# Fitting an antibody to a thioesterase's mixed surface

A protein surface that mixes charged and hydrophobic side chains poses a chemical problem: a binder must cover the oily parts without stranding charges away from water. This site on a bacterial PaaI family thioesterase is such a surface, with leucines and a phenylalanine lying among arginines, glutamates and a lysine, largely on beta strands.

Target sequence: MARLNPQHIEAVIALINRGPFFEHLSMRVLELGPAHSLVEMEVGRKHLTPFGGLHGGAYAAVIDTAAYWSAYADLAEGVGLTTLDLRVDFLAPFQAGKIRVQGRCLRKGRTICLTEATAFDSENRQLAHGISKLMVLKKAQSIEDAVAFLGSAPLPPKFL

Starting antibody Fv: VH: EVQLVESGAEVKKPGSSVKVSCKASGGTFSELVLSWVRQAPGQGLEWMGRIIIIYDYTRYAQKFQGRVTITADESTSTAYMELSSLRSEDTAVYYCARLWGLQGDSDGDYWGQGTTVTVSS VL: QSALTQPASVSGSLGQSVTISCTGTSSGGETVVADSWYQQHPGKAPNLMIYDTVRPSGVSNRFSGSKSGNTASLTISGLQAEDEADYYCSSLQPPARIVFGGGTKLTVL

Predicted structure:
Amino acid sequence: MARLNPQHIEAVIALINRGPFFEHLSMRVLELGPAHSLVEMEVGRKHLTPFGGLHGGAYAAVIDTAAYWSAYADLAEGVGLTTLDLRVDFLAPFQAGKIRVQGRCLRKGRTICLTEATAFDSENRQLAHGISKLMVLKKAQSIEDAVAFLGSAPLPPKFL
Amino acid sequence: EVQLVESGAEVKKPGSSVKVSCKASGGTFSELVLSWVRQAPGQGLEWMGRIIIIYDYTRYAQKFQGRVTITADESTSTAYMELSSLRSEDTAVYYCARLWGLQGDSDGDYWGQGTTVTVSS
Amino acid sequence: QSALTQPASVSGSLGQSVTISCTGTSSGGETVVADSWYQQHPGKAPNLMIYDTVRPSGVSNRFSGSKSGNTASLTISGLQAEDEADYYCSSLQPPARIVFGGGTKLTVL
Repeated sequence: MARLNPQHIEAVIALINRGPFFEHLSMRVLELGPAHSLVEMEVGRKHLTPFGGLHGGAYAAVIDTAAYWSAYADLAEGVGLTTLDLRVDFLAPFQAGKIRVQGRCLRKGRTICLTEATAFDSENRQLAHGISKLMVLKKAQSIEDAVAFLGSAPLPPKFL
Repeated sequence: EVQLVESGAEVKKPGSSVKVSCKASGGTFSELVLSWVRQAPGQGLEWMGRIIIIYDYTRYAQKFQGRVTITADESTSTAYMELSSLRSEDTAVYYCARLWGLQGDSDGDYWGQGTTVTVSS
Repeated sequence: QSALTQPASVSGSLGQSVTISCTGTSSGGETVVADSWYQQHPGKAPNLMIYDTVRPSGVSNRFSGSKSGNTASLTISGLQAEDEADYYCSSLQPPARIVFGGGTKLTVL
């Protein structure tokens, strides 16, 4: 079985954390690997509704990110993903500080991946949960497209 | 509540290897993310690496890449850290720990009591 | 060397306040800022005092954390003899790894 290259994963994390939306929302991927991801978002004033709570769209953005990247490591090299749906249940209010979001790939099919992500605050209180289906793309949205867009050196090989 | 109990002190010669164990209880072993942190006499804390047990996925600090191996045995609820090609500067206390930041869904840290490894000729 | 820089030592008198600083690097668009503080007494494992804005159960409210730019600070008010210990800042960094500061020895006078 081909072995996942840790140097590739490290390079991917560094690359995608320079993404404009990640920067805009103060999100960063801390880890990704087989069937999992860990994402952090530093919540501040820019994330708030007019009522002072974390905007549901900001929850959805970080949940979507964790779900998406939980499927990455198990893809063949050169293969991309696109999101088909996202459903988020909002479970607790939040106003400021760090959110940590655990992504899990529940089922990797040939064409469809079923994923979930759960958001926690610093007290490990569950804040939100999402489920998302992703479509496998053979010719689009590969990590090499991100290399081209963000301007990076070629990545190490994905598998050893 | 998770408890982490490490193996006893070891004295090793340069060039050999050491394998420290960390037995976990009081939780579901497969759900743990366990780290190894060392501390040389009079020195600071140094994170060595961790394992996500359910996926058997490891990550090591660059300084230790190639010399450290972290494993887990679910049947005995025990994690291991093996450090090879020992030198005198590897003399340290070695902790296993479940760290809040890496675990993601816990309400605190849990640390083993520490294992003293002495490397001398 | 560590991306988190702490003073080697600080001191304070009983009943007063002391602040320990922890400055991260800011380079190439990446900023390292501590998100945690640990207390370690001699011969003991480290004890988590602060993570983000949270004190774990059992940690005195005399301990507080703050941040400004790439510098995190631990403030200990009402200083007591048992606060004499080594203090480490740390940061959770991509890819999912922990960076510790070099440590600060607090002496209570």

All structures and binding outcomes here come from computation, and none is measured. Numbering runs sequentially along each chain, not by an antibody convention. Each candidate is built from the best design so far, the parent sequence, and compared with it.

## Light-chain Y51D and A96K

Light-chain Tyr51, in the framework, rests against target Ser122. Ala96, in CDR-L3, touches target Glu31 and shares a backbone hydrogen bond with target Leu30. With Y51D and A96K in place, predicted engagement is far worse than for the parent sequence.

No reliable complex emerges. Adding charges at close contacts may be costly, but either replacement could be responsible.

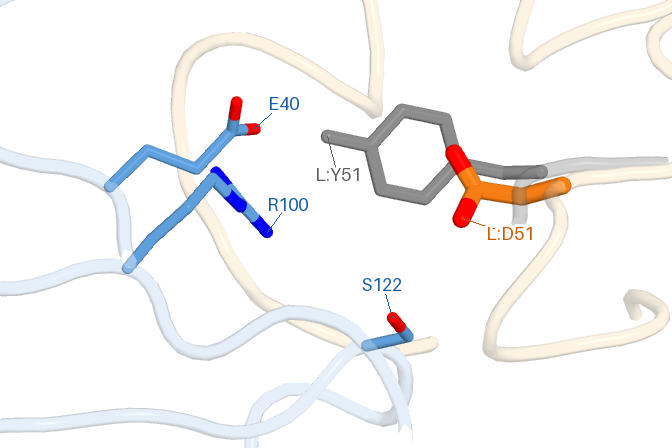
Light-chain Y51D overlaid on the parent pose, with the old side chain gray, the new one orange, and target Glu40, Arg100 and Ser122 blue. Here and below, any dashes link polar atoms that lie close in one sampled model; only those that persist from model to model count as bonds in the text.

## Heavy-chain D105Y and light-chain D35T

Heavy-chain Asp105, in CDR-H3, touches target Phe120. Light-chain Asp35, in CDR-L1, forms a salt bridge with target Lys98 while sitting near the like-charged Glu40. Judged against the parent sequence, D105Y with D35T confers greatly diminished predicted binding.

The antibody's placement is uncertain. Threonine cannot keep the salt bridge and tyrosine adds bulk, and either might matter.

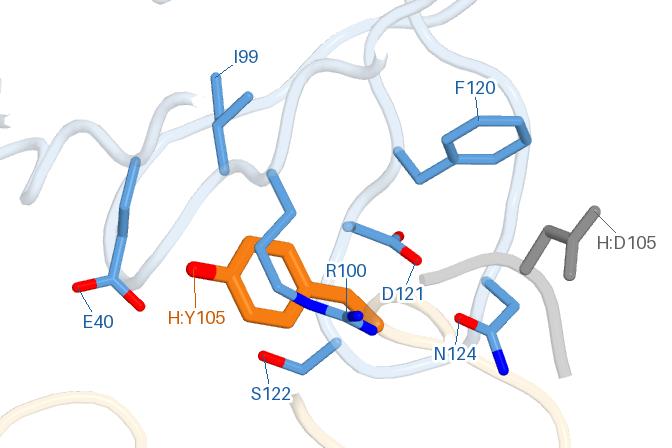
Heavy-chain D105Y overlaid on the parent pose near target Arg100, Phe120 and Asn124.

## Light-chain V54I

Light-chain Val54, in CDR-L2, lies against target Ser122 and Glu123. Modelled binding after V54I is much weaker.

Perhaps this spot has no room for an extra methylene group, though there is no dependable structure to confirm it.

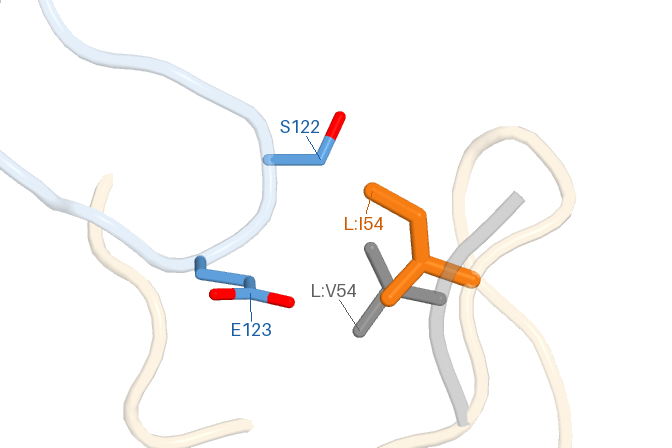
Light-chain V54I overlaid on the parent pose beside target Ser122 and Glu123.

## Light-chain L92D and P94V

In CDR-L3, light-chain Leu92 and Pro94 both touch target Leu30 and Arg28, with Leu92 reaching the arginine through a backbone hydrogen bond. In our computational screen, L92D with P94V is predicted to weaken binding sharply.

The new contacts are unresolved. Plausible costs include a charge beside a hydrophobic side chain and a looser loop without proline.

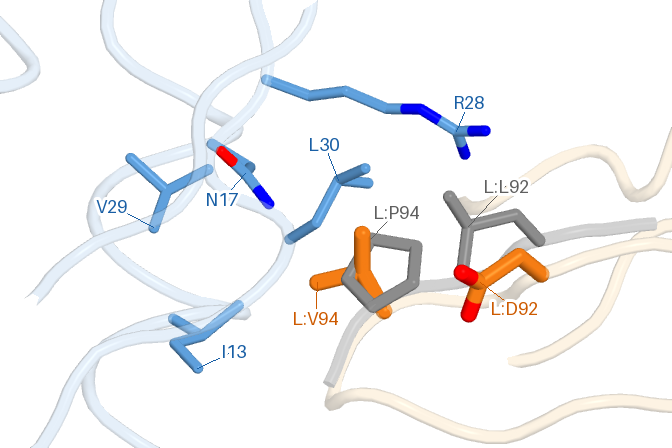
Light-chain L92D and P94V overlaid on the parent pose near target Arg28, Val29 and Leu30.

## Heavy-chain G104L

Heavy-chain Gly104, in CDR-H3, only grazes target Arg100, Gln102, Phe120 and Asn124. With G104L in place, the target is predicted to be engaged far better.

Leucine settles against target Leu38, Arg100, Gln102 and Phe120, and its backbone hydrogen bonds to Asn124. It probably covers nonpolar surface that glycine leaves bare. Elsewhere, light-chain Arg97 gains a salt bridge to target Glu10, while light-chain Asp35 loses its bridge to Lys98. This candidate becomes the parent sequence.

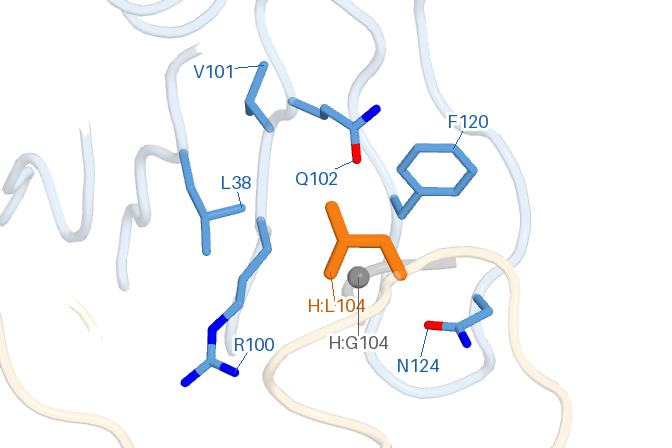
Heavy-chain G104L among target Leu38, Arg100, Gln102 and Phe120.

## Heavy-chain R50S and light-chain P95S

Heavy-chain Arg50, in CDR-H2, forms a salt bridge with target Glu31, and light-chain Pro95, in CDR-L3, touches target Glu10. Against the parent sequence, the two serines confer much poorer computed binding.

No trustworthy arrangement is found. Losing the charge pair, the proline's rigidity or both could explain the result.

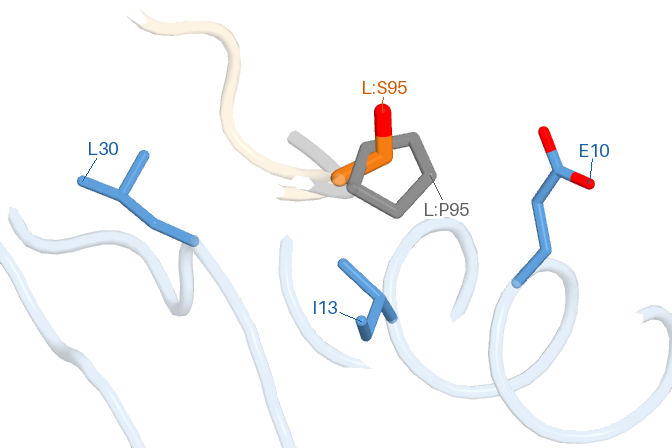
Light-chain P95S overlaid on the parent pose near target Glu10, Ile13 and Leu30.

## Heavy-chain G101N and light-chain D35Y

Both positions meet target Arg100 in this parent: heavy-chain Gly101, in CDR-H3, through a backbone hydrogen bond, and light-chain Asp35 through a salt bridge. Predicted binding after G101N and D35Y is far weaker.

The geometry is uncertain, but the pair removes a countercharge and may crowd the arginine.

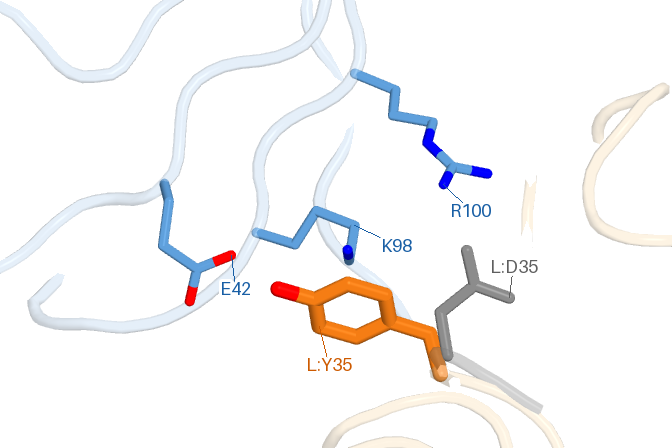
Light-chain D35Y overlaid on the parent pose near target Glu42, Lys98 and Arg100.

## Light-chain T31V and L92V

Light-chain Thr31, in CDR-L1, has no consistent target contact, while Leu92 now leans on target Leu30 and Arg100. Our screen predicts that T31V with L92V weakens binding.

Val31 also lacks a steady partner. Val92 keeps target Arg100 and makes a backbone hydrogen bond to Arg28 but loses Leu30, while light-chain Tyr51 picks up contact with Arg100. Valine's shorter reach is a likely cause, although T31V could contribute.

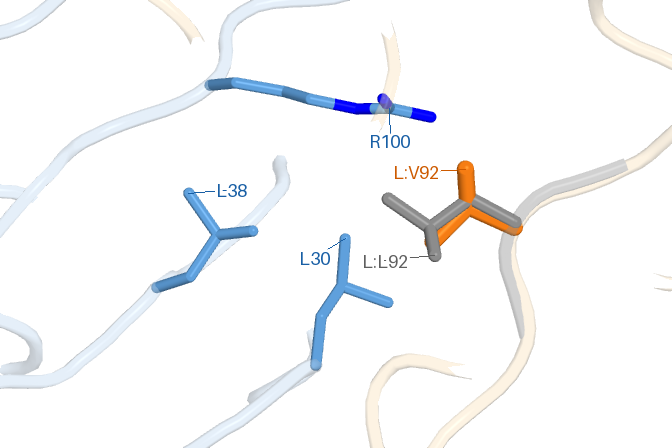
Light-chain L92V with target Leu30, Leu38 and Arg100.

## Heavy-chain R50H and Y57M

Heavy-chain Arg50 pairs with target Glu31. Its CDR-H2 neighbour Tyr57 covers target Glu31, Gly33, Pro34 and His36 and hydrogen bonds to the Leu32 backbone. With R50H and Y57M in place, modelled engagement is far worse.

The complex cannot be placed reliably. Histidine is mostly neutral and methionine lacks tyrosine's ring and hydroxyl, so both sets of interactions may suffer.

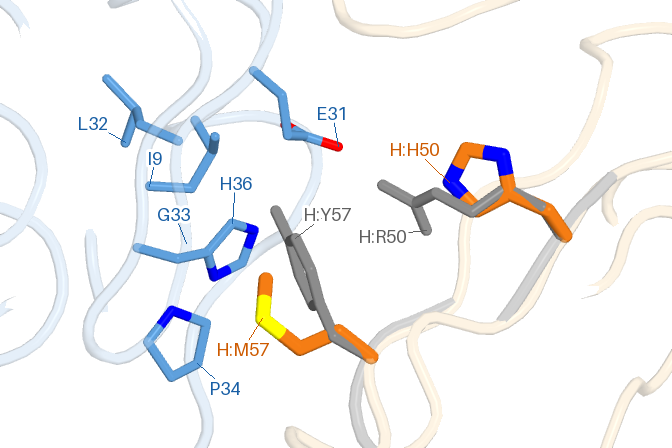
Heavy-chain R50H and Y57M overlaid on the parent pose near target Glu31, Leu32, Pro34 and His36.

## Heavy-chain L104W and light-chain P95L

Heavy-chain Leu104 covers the patch around target Leu38 and Phe120, and light-chain Pro95 meets target Glu10. Relative to the parent sequence, L104W with P95L confers greatly reduced predicted binding.

No clear binding mode appears. Tryptophan may be too large for the patch, or losing proline may unsettle CDR-L3.

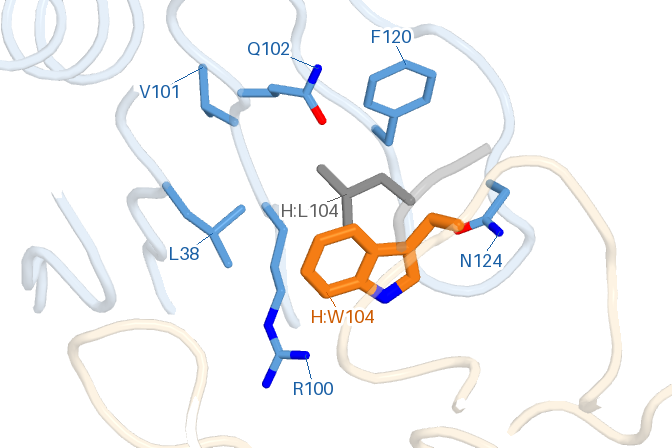
Heavy-chain L104W overlaid on the parent pose among target Leu38, Arg100, Gln102 and Phe120.

## Light-chain P95F

Here light-chain Pro95, against target Glu10, is replaced alone. Computed binding after P95F is much weaker.

The contacts are again uncertain. A need for proline's compact, constrained ring would fit this result and the candidates carrying serine or leucine here, though those include second replacements.

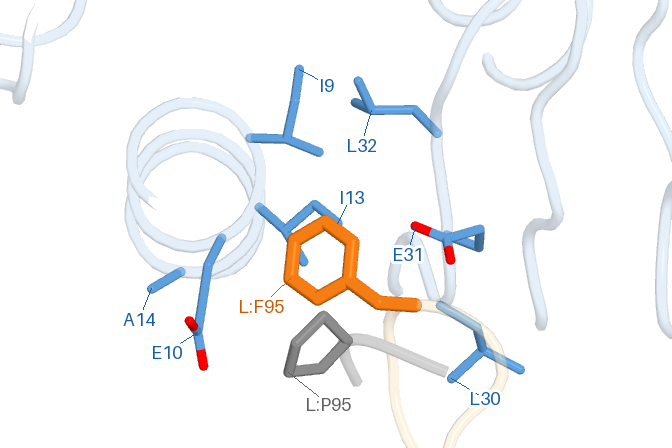
Light-chain P95F overlaid on the parent pose near target Ile9, Glu10 and Ile13.

## Heavy-chain Y55F

Heavy-chain Tyr55, in CDR-H2, rests on target Ala35 and His36, and Y55F removes only its hydroxyl. In our screen, the replacement is predicted to weaken binding greatly.

Phenylalanine keeps both contacts. Farther away, heavy-chain Leu104 loses target Gln102, and light-chain Arg97 loses its salt bridge to target Glu10. The interface may shift, but the local contacts do not explain so large an effect.

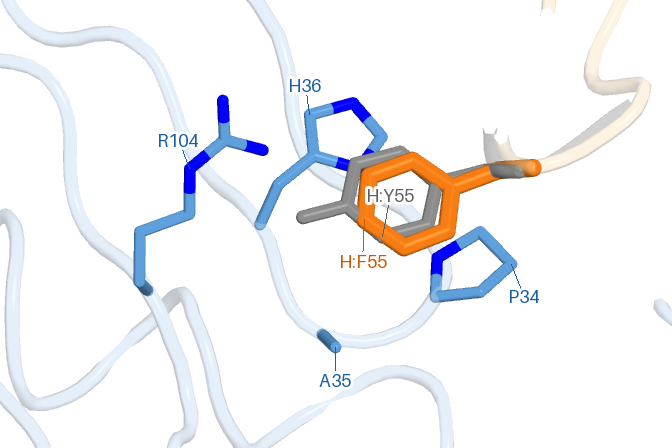
Heavy-chain Y55F beside target Pro34, Ala35 and His36.

## Heavy-chain L34I

Heavy-chain Leu34, in CDR-H1, makes no lasting contact with the target. With L34I in place, the target is predicted to be engaged about as well as by the parent sequence.

Isoleucine likewise stays out of the interface, which probably explains the tolerance. The replacement is not carried forward.

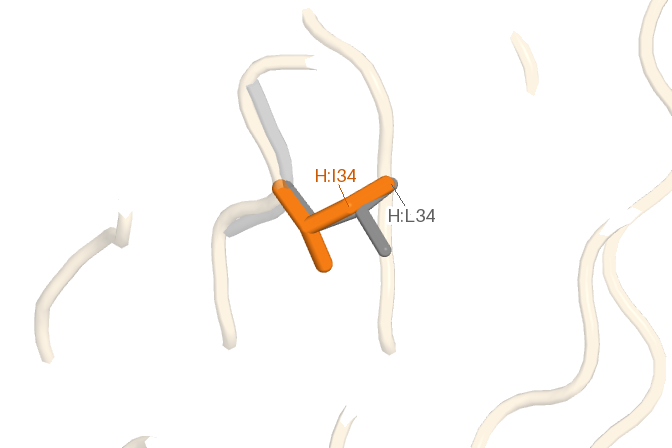
Heavy-chain L34I, with no target residue near enough to be drawn.

## Heavy-chain G101A and D105N

Heavy-chain Gly101 hydrogen bonds through its backbone to target Arg100, and Asp105 now only brushes target Asn124. Judged against the parent sequence, G101A with D105N confers improved predicted binding.

Ala101 keeps the backbone bond, and Asn105 lies against target Phe120. A neutral amide may suit that ring better than a carboxylate, and alanine may steady the loop. Both are smaller than the residues tried there earlier. Their effects cannot be separated, and both enter the parent sequence.

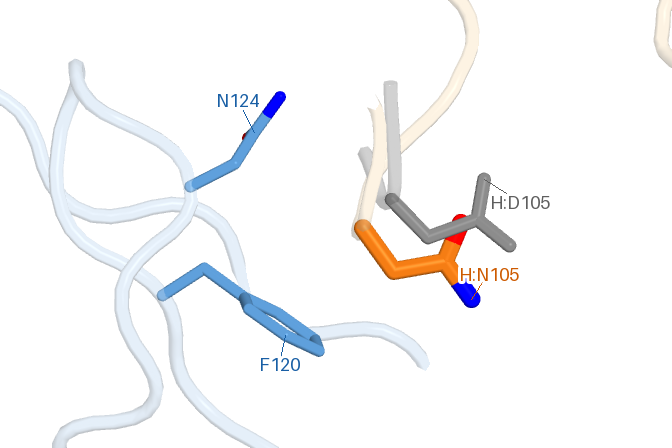
Heavy-chain D105N with target Phe120 and Asn124.

## Heavy-chain W100K and light-chain E30G

Heavy-chain Trp100, in CDR-H3, touches target Glu123 and Asn124, hydrogen bonds to the Ser122 backbone, and bonds through its own backbone to target Arg100. Light-chain Glu30, in CDR-L1, has no steady contact. Predicted binding after W100K and E30G is stronger.

Lys100 hydrogen bonds to target Asn124, while Gly30 still has no regular partner. Heavy-chain Leu104 reaches target Val101, and light-chain Asp35 and Leu92 regain their salt bridge and packing with target Arg100. Light-chain Lys67 no longer sits near the like-charged target Lys98, although light-chain Pro94 loses target Arg28. The benefit may come from this wider resettling, with neither replacement isolated. Both are carried forward.

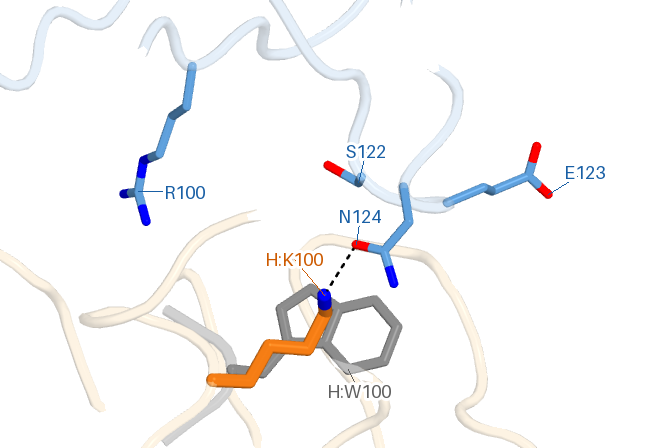
Heavy-chain W100K near target Arg100, Ser122, Glu123 and Asn124.

## Heavy-chain L104G

Heavy-chain Leu104 now touches target Leu38, Arg100, Val101, Gln102 and Phe120, and L104G restores the starting glycine. Our screen predicts weaker binding.

Glycine merely skims target Gln102, Phe120 and Asn124. Light-chain Leu92 loses target Arg100, and light-chain Lys67 again approaches target Lys98. Heavy-chain Tyr57 gains contact with target Glu31 and Leu32, apparently without compensating. The result supports a packing role for leucine, which stays.

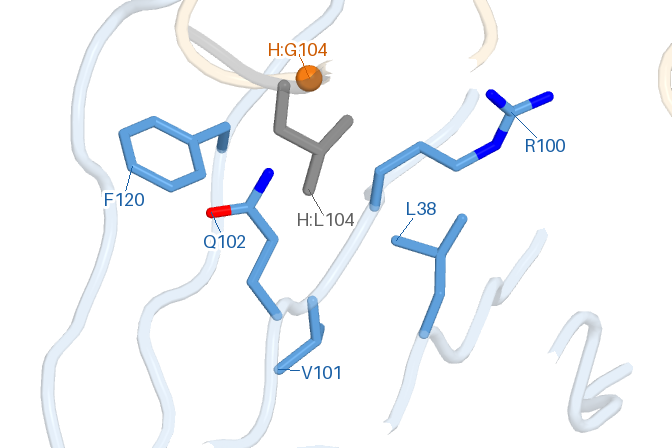
Heavy-chain L104G among target Leu38, Arg100, Val101, Gln102 and Phe120.

## What the predictions favor

The best design carries heavy-chain W100K, G101A, G104L and D105N with light-chain E30G, and is predicted to bind far better than the start.

Final sequence: VH: EVQLVESGAEVKKPGSSVKVSCKASGGTFSELVLSWVRQAPGQGLEWMGRIIIIYDYTRYAQKFQGRVTITADESTSTAYMELSSLRSEDTAVYYCARLKALQLNSDGDYWGQGTTVTVSS VL: QSALTQPASVSGSLGQSVTISCTGTSSGGGTVVADSWYQQHPGKAPNLMIYDTVRPSGVSNRFSGSKSGNTASLTISGLQAEDEADYYCSSLQPPARIVFGGGTKLTVL

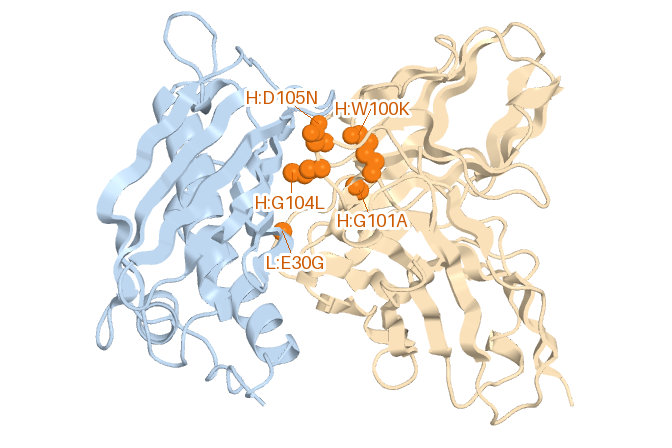
The final complex, with the target pale blue, the antibody pale orange, and side chains that differ from the start as orange spheres.

The clearest predicted preference is for leucine at heavy-chain position 104, covering target Leu38 and Phe120. Nearby, the predictions favor heavy-chain Lys100, a small Ala101 and a neutral Asn105, though each is tested only in a pair.

Around that patch, the favored design answers charge with charge. Heavy-chain Arg50 and Arg59 meet target Glu31, light-chain Asp35 meets target Lys98 and Arg100, and light-chain Lys67 and Arg97 meet target Glu42 and Glu10, respectively. The predictions also favor keeping heavy-chain Tyr55 and Tyr57 by target His36, a compact light-chain Val54, and light-chain Leu92, Pro94 and Pro95 along target Leu30 and Glu10.

They argue against removing salt bridges, adding charge at snug light-chain contacts, or replacing the CDR-L3 prolines, although much of that evidence comes from paired replacements. Even conservative changes deserve caution at this interface, where one added methylene or one missing hydroxyl can carry a large predicted cost.